# A helical minibinder against TPRKB-like

The target is the EKC/KEOPS complex subunit TPRKB-like from Cynipoidea.

Target sequence: MATTGATTTTIPLDPESKKSITLALFNNVKNTEQVRQCLISGKIQCCLLKPSLIIDPFQIVVAANKAVCSEIFGELVTKTVFMEILYNLSMTKSISKALKLFGSENNDTSILAVFIHENKENEKETIMKNFTNIIQGEEISINKIGIEFSNVEEIKKIYKITETELQVSSMVDLIATRISVRDFASF

Starting minibinder: DDDDEYFRRSLRLMFRVIEHDIDLGRPGRAKRFLDSIAKAFRQADFSPEQREQWEELFDKLRREVDAAE

Predicted complex (target, then binder):
């Protein structure tokens, strides 16, 4: 029997930040509006994403690392490092359009949560315990993102990925590159 | 000016992401990512000064990736 228990993924960011992100995927969420209100009110601090627009955790790593570095240098475009992740994931210079495109919506029943924390086990566990006490949904393995949740055609449209490019590069490499160079190159 | 400083900082960000992959034992991903970025930068419009800066950094990164394999 395969155990379908939840598996979070914790990934260290740039060493100078001394921070990591933790990714947690939730399905069958019944209270997304309440979770979003907790985010807006400041009861939780995280990034709430639509899993359908994420092809691989590396896509988030690149966006998050860029956000944390911007925070360190006092160069955030948005108000928080979490909003900056959403901004960096997008191909638009409009903050509001980026948030609307990638951010979870009240009626969403699948949520990808991104937390930023120091490399201390106590902080990760405290953050996750607080979040799981609020969200009414099933935590599932992050490995299912690219398999069961990603809308590949919509992702191609957002990032303007062509079939010619896919013949010589992987989807995740193309997306990671676009996120990295968005301020210098047009696609 | 502010555009030049932003440019150099953005280059350093990409450098750190690639070095991070190397530190995590993923030199293959680092190499593919570097190649993908270099291709995008060759097609972009940069001033001669900007092109010299990113080419110098990419040469350094290439050597680090090659040494990690």
């Amino acid at each position: 029997m395969a155990t379908t228990g939840a598996t979070t993924t914790t990934i260290p960011l740039d060493p100078e930040s001394k921070k990591s992100i933790t990714l947690a995927l939730f399905n069958n969420v019944k209270n997304t509006e309440q979770v979003r209100q907790c985010l807006i009110s400041g009861k939780i601090q995280c990034c709430l994403l639509k899993p359908s627009l994420i092809i691989d955790p590396f896509q988030i790593v690149v966006a998050a690392n860029k956000a944390v570095c911007s925070e360190i240098f006092g160069e955030l475009v948005t108000k928080t490092v979490f909003m900056e992740i959403l901004y960096n994931l997008s191909m638009t210079k409009s903050i509001s359009k980026a948030l609307k495109l990638f951010g979870s919506e009240n009626n969403d029943t699948s949520i990808l949560a991104v937390f930023i924390h120091e490399n201390k086990e106590n902080e990760k566990e405290t953050i996750m315990k607080n979040f799981t006490n609020i969200i009414q949904g099933e935590e599932i393995s992050i490995n299912k993102i690219g398999i069961e949740f990603s809308n590949v055609e919509e992702i191609k449209k957002i990032y303007k990925i062509t079939e010619t490019e896919l013949q010589v590069s992987s989807m995740v490499d193309l997306i990671a590159t676009r996120i990295s160079v968005r301020d210098f190159a047009s696609f | 000016d502010d555009d030049d400083e932003y440019f150099r900082r953005s280059l350093r960000l990409m450098f750190r992401v690639i070095e991070h992959d190397i530190d995590l034992g993923r030199p293959g991903r680092a190499k593919r990512f570097l190649d993908s970025i270099a291709k995008a930068f060759r097609q972009a419009d940069f001033s001669p000064e900007q092109r010299e800066q990113w080419e110098e950094l990419f040469d350094k990164l290439r050597r680090e990736v090659d040494a990690a394999e």

All structures and binding outcomes here are computed predictions, and none has been measured in an assay.

## Contacts along both helices

The first candidate, R9→N/R29→N, is predicted to weaken binding. In the starting design, R9 on binder helix 1 rests against target F73 and E75, and R29 on helix 2 lies against target F58. Asparagine may be too short to replace either, but the candidate has no reliable pose in which to check.

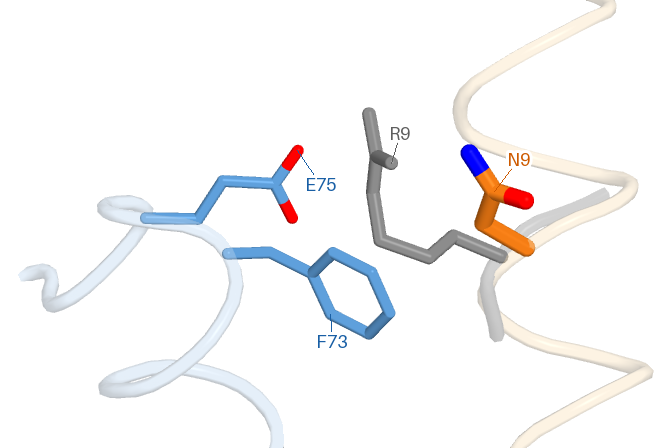
R9→N near target F73 and E75, overlaid on the earlier pose, with the old side chain gray, the new one orange and target residues blue. Dashes in these pictures mark polar contacts in a single prediction; the description keeps to bonds found in a majority of the models.

M14→E/A40→G is a predicted loss for binding, again without a dependable pose. Binder M14 originally touches target S180, and binder A40 meets target F187. Glutamate may bury a charge, while glycine removes a methyl group and tends to loosen helices.

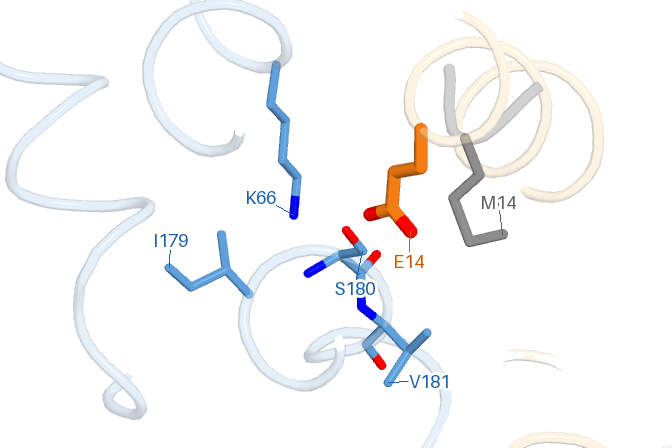
M14→E overlaid on the earlier pose, with target K66, I179, S180 and V181.

The computed effect of S36→A/I37→F is negative. Both original residues contact target T177 from helix 2, the serine through a hydrogen bond. Alanine cannot make that bond and phenylalanine may crowd its surroundings, though the placement is too uncertain to tell.

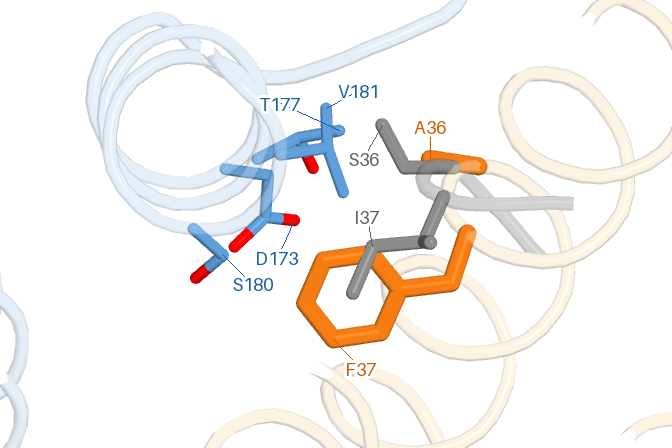
S36→A/I37→F with target D173, T177, S180 and V181.

Relative to the starting design, Y6→F/R29→Y weakens the predicted association. Binder Y6 loses the hydroxyl that can hydrogen-bond to target D183, and a ring replaces the flexible arginine beside target F58. No convincing pose emerges, and the two effects cannot be separated.

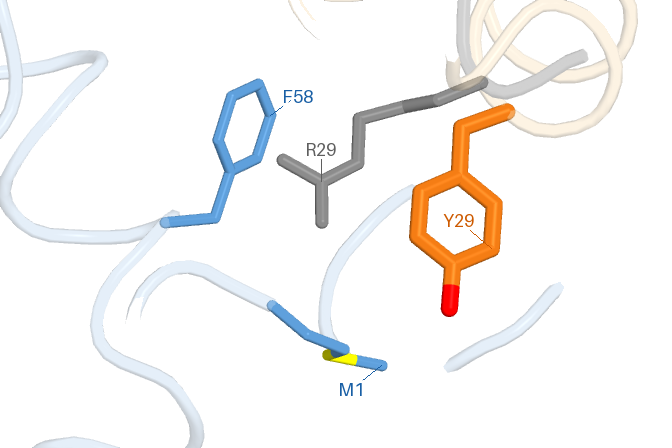
R29→Y with target M1 and F58.

## Helix 1 and the target surface from P12 to K66

L13→D/V17→M is expected to strengthen the complex greatly. Binder L13 lay against target K66 and C69, whereas the aspartate forms a salt bridge with K66. Methionine keeps the valine's contact with target N65 and also reaches V62. The pose shifts: binder R12 pairs with target E75, R16 meets target F73 and L24 meets target P12, while Y6 loses its hydrogen bond and R9 leaves F73. Better charge matching and longer nonpolar reach may both contribute. This candidate becomes the working design.

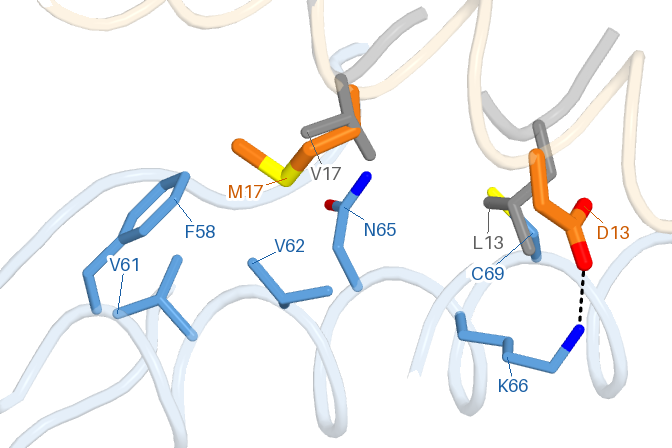
L13→D/V17→M with target F58, V61, V62, N65, K66 and C69.

H20→I/R32→H disfavors binding in the model. Binder H20 lies against target P12 and L13 and hydrogen-bonds to their backbone, a role isoleucine cannot fill as it skims this stretch. On helix 2, histidine only grazes target D173, the former salt-bridge partner of R32. The new bridges from binder R12 and D13 also disappear, so the cost may be spread across the interface.

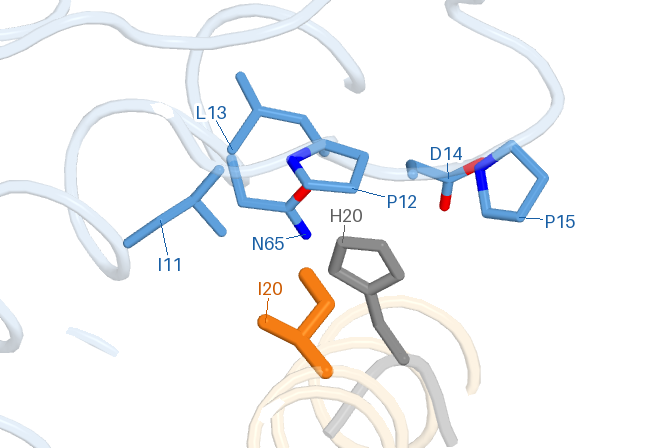
H20→I with target I11, P12, L13, D14, P15 and N65.

## The binder's N-terminus and the region around target S180

What D3→R does to predicted binding is strengthen it. Neither side chain holds a steady contact with the target, although binder R29 gains a salt bridge to target D173 elsewhere. Reducing the negative charge of the binder's acidic N-terminus might help, but the local contacts do not explain the gain. R3 is carried forward.

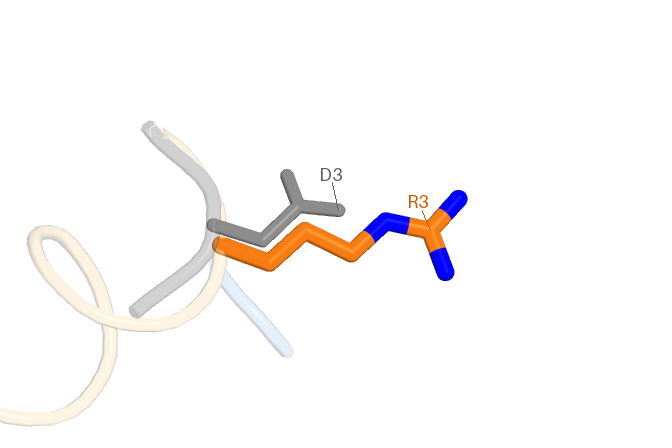
D3→R, with no target residue close enough to be drawn.

S10→F is a large predicted loss for binding. The small serine on helix 1 fits against target F184, and with phenylalanine the model finds no trustworthy pose. There is probably too little room for a ring.

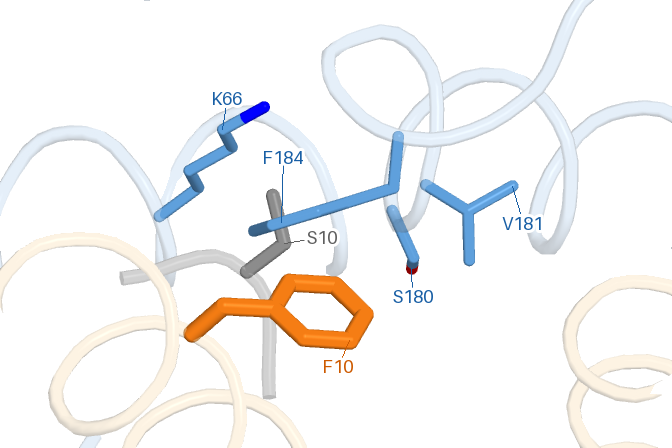
S10→F with target K66, S180, V181 and F184.

The modelled effect of F33→V is strongly negative. From helix 2, F33 spans target F58, V62 and A176. Valine merely brushes target T177, and the binder adopts a different pose, suggesting that a large side chain here helps seat it.

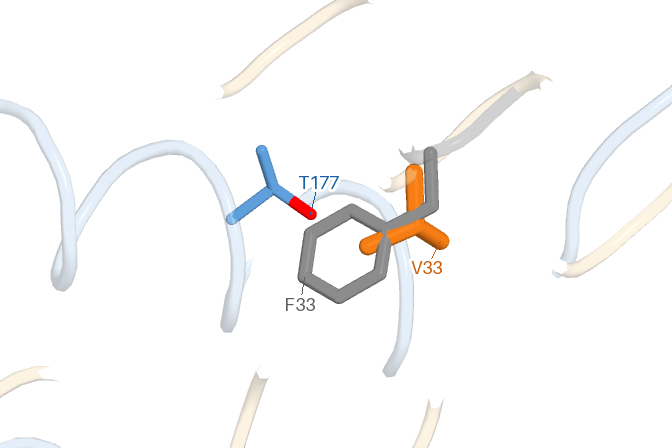
F33→V with target T177, the old binder overlaid on the new pose.

Relative to the working design, F33→Y/A40→F strengthens the predicted association. Tyrosine keeps the ring against target F58 and A176, gives up V62 and adds a hydrogen bond to S180. Where binder A40 only grazed target T177, phenylalanine lies against T177, V181, F184, A185 and F187, apparently filling a largely nonpolar patch. Binder R3 also gains a hydrogen bond to the backbone of target F184. Either substitution could account for the gain, and both join the working design.

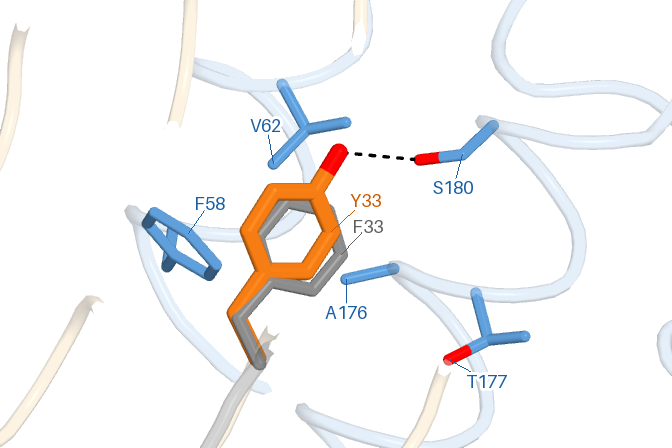
F33→Y with target F58, V62, A176, T177 and S180.

## Helix 2 and target D173

F7→H/S36→Q is expected to weaken the complex greatly. Histidine keeps binder F7's contact with target F184 and adds F187, but is more polar than the ring it replaces. Binder S36 hydrogen-bonds to target T177 and the backbone of D173. The longer glutamine still touches T177 but bonds to target S169 instead, and binder R29 loses its bridge to D173. A short hydroxyl side chain may suit position 36 better, though the histidine could also be responsible.

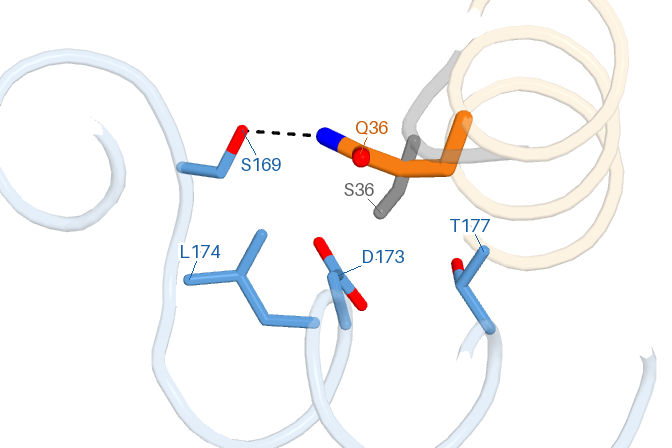
S36→Q with target S169, D173, L174 and T177.

R29→Q strongly disfavors computed binding and leaves no reliable pose. Arginine here both lies against target F58 and pairs with target D173, while glutamine is shorter and neutral. Together with the earlier asparagine and tyrosine candidates, this suggests that the site prefers a long, positively charged side chain.

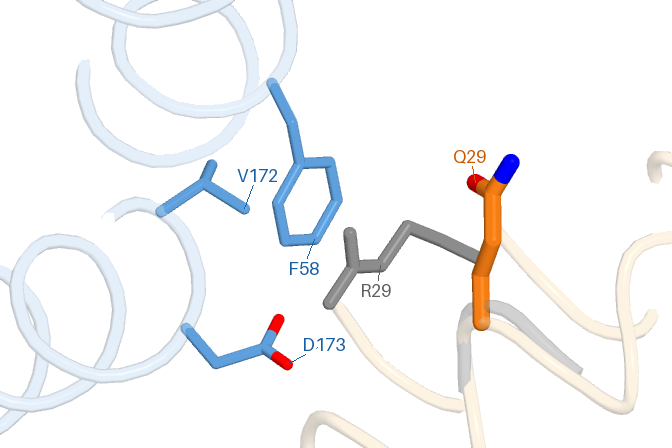
R29→Q overlaid on the earlier pose, with target F58, V172 and D173.

## The two ends of helix 1

H20→V is predicted to weaken binding sharply. Histidine hydrogen-bonds to the backbone of target P12 and L13, lies against both and now touches P15 as well. Valine makes only glancing contact with target I11 and P12. This lone substitution echoes the isoleucine candidate, implying that a branched hydrocarbon cannot replace a polar ring against this exposed backbone.

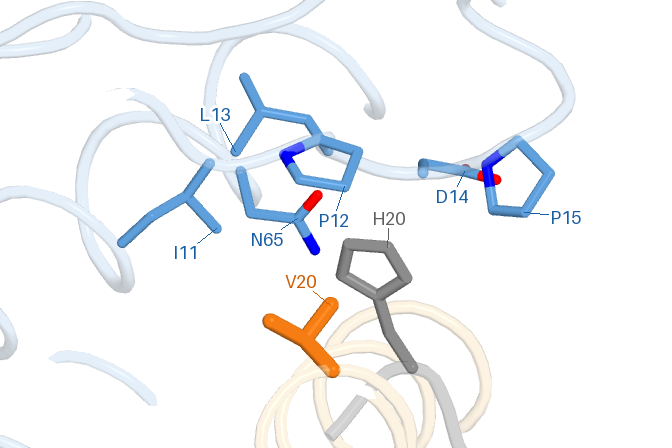
H20→V with target I11, P12, L13, D14, P15 and N65.

D21→P is a major loss for binding in the model. Proline makes fuller contact with target F58 than the aspartate did, but it lacks the backbone NH that helices use for hydrogen bonding. Binder D13 loses its bridge to target K66 and lies near the like-charged target E75. A disturbance of helix 1 plausibly outweighs the added contact.

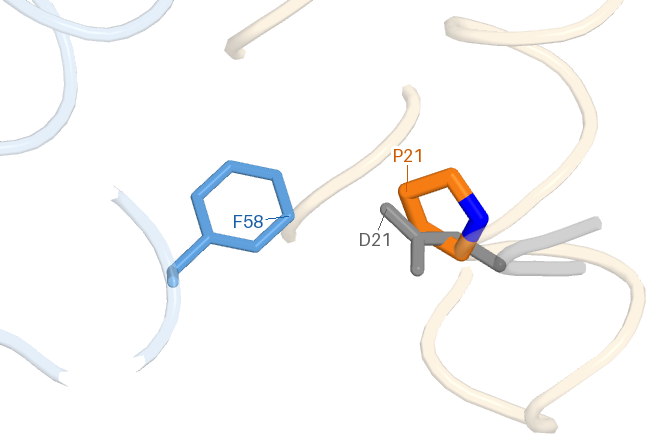
D21→P with target F58.

The predicted effect of R9→F/R26→Q is strongly negative. Phenylalanine touches target S70 and E75 but cannot keep the salt bridge that binder R9 now makes to E75. In the binder's loop, R26 only brushed target I11, and glutamine has no steady partner. Binder H20 also loses its hydrogen bond to target L13. The missing charge pair is a plausible cause, though it is not tested alone.

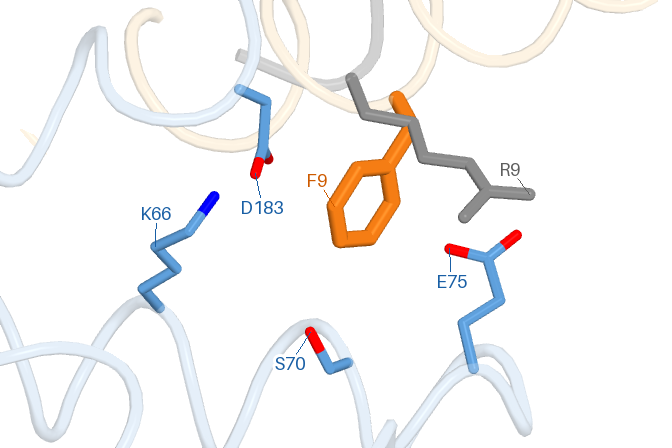
R9→F with target K66, S70, E75 and D183.

Relative to the working design, Y6→F/K39→Y leaves the predicted association about the same. Either ring at binder position 6 rests against target D183, and Y6 has no hydrogen bond to lose in this pose. On helix 2, tyrosine settles against target V168, where lysine only skimmed V168 and S169, with no evident net benefit. The working design is retained.

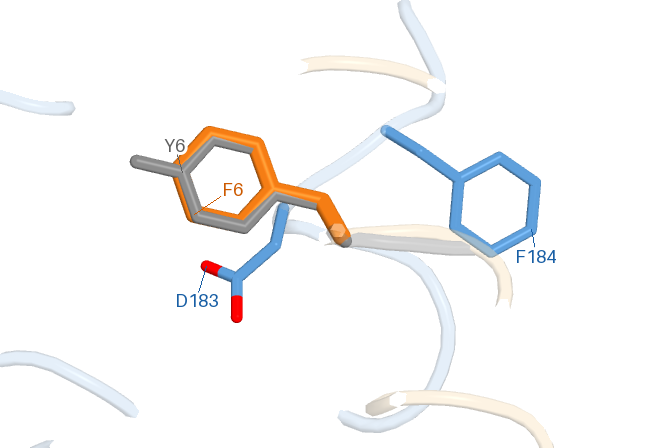
Y6→F with target D183 and F184.

## The assembled interface

The best design carries D3→R/L13→D/V17→M/F33→Y/A40→F. It is predicted to bind far better than the starting design, with a confidently modelled interface.

Final minibinder: DDRDEYFRRSLRDMFRMIEHDIDLGRPGRAKRYLDSIAKFFRQADFSPEQREQWEELFDKLRREVDAAE

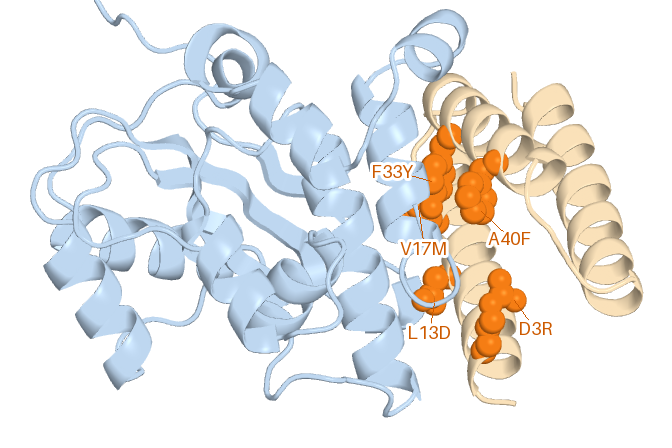
The final complex, with the target pale blue, the binder pale orange and side chains that differ from the start shown as orange spheres.

## What the target wants from a binder

The predictions favor an aromatic core surrounded by matched polar contacts. Binder position 33 calls for a ring over target F58 and A176. Binder F7, F40, F41 and F46 gather around target F184, with a small residue at position 10 beside them. Methionine at position 17 reaches target V62 and N65.

Around this core, the models favor histidine at binder position 20 against the backbone of target P12 and L13, and arginine at 29 for target F58 and D173. The best design also places aspartate at 13 opposite target K66, arginines at 9 and 12 by target E75, and serine at 36 by target T177, although none of these is tested alone. Arginine is favored over aspartate at position 3 for less clear reasons, while positions 6 and 39 appear more tolerant.

The predictions argue against bulk at binder position 10, a small side chain at 33, branched hydrocarbons at 20, a neutral residue at 29 and proline within helix 1.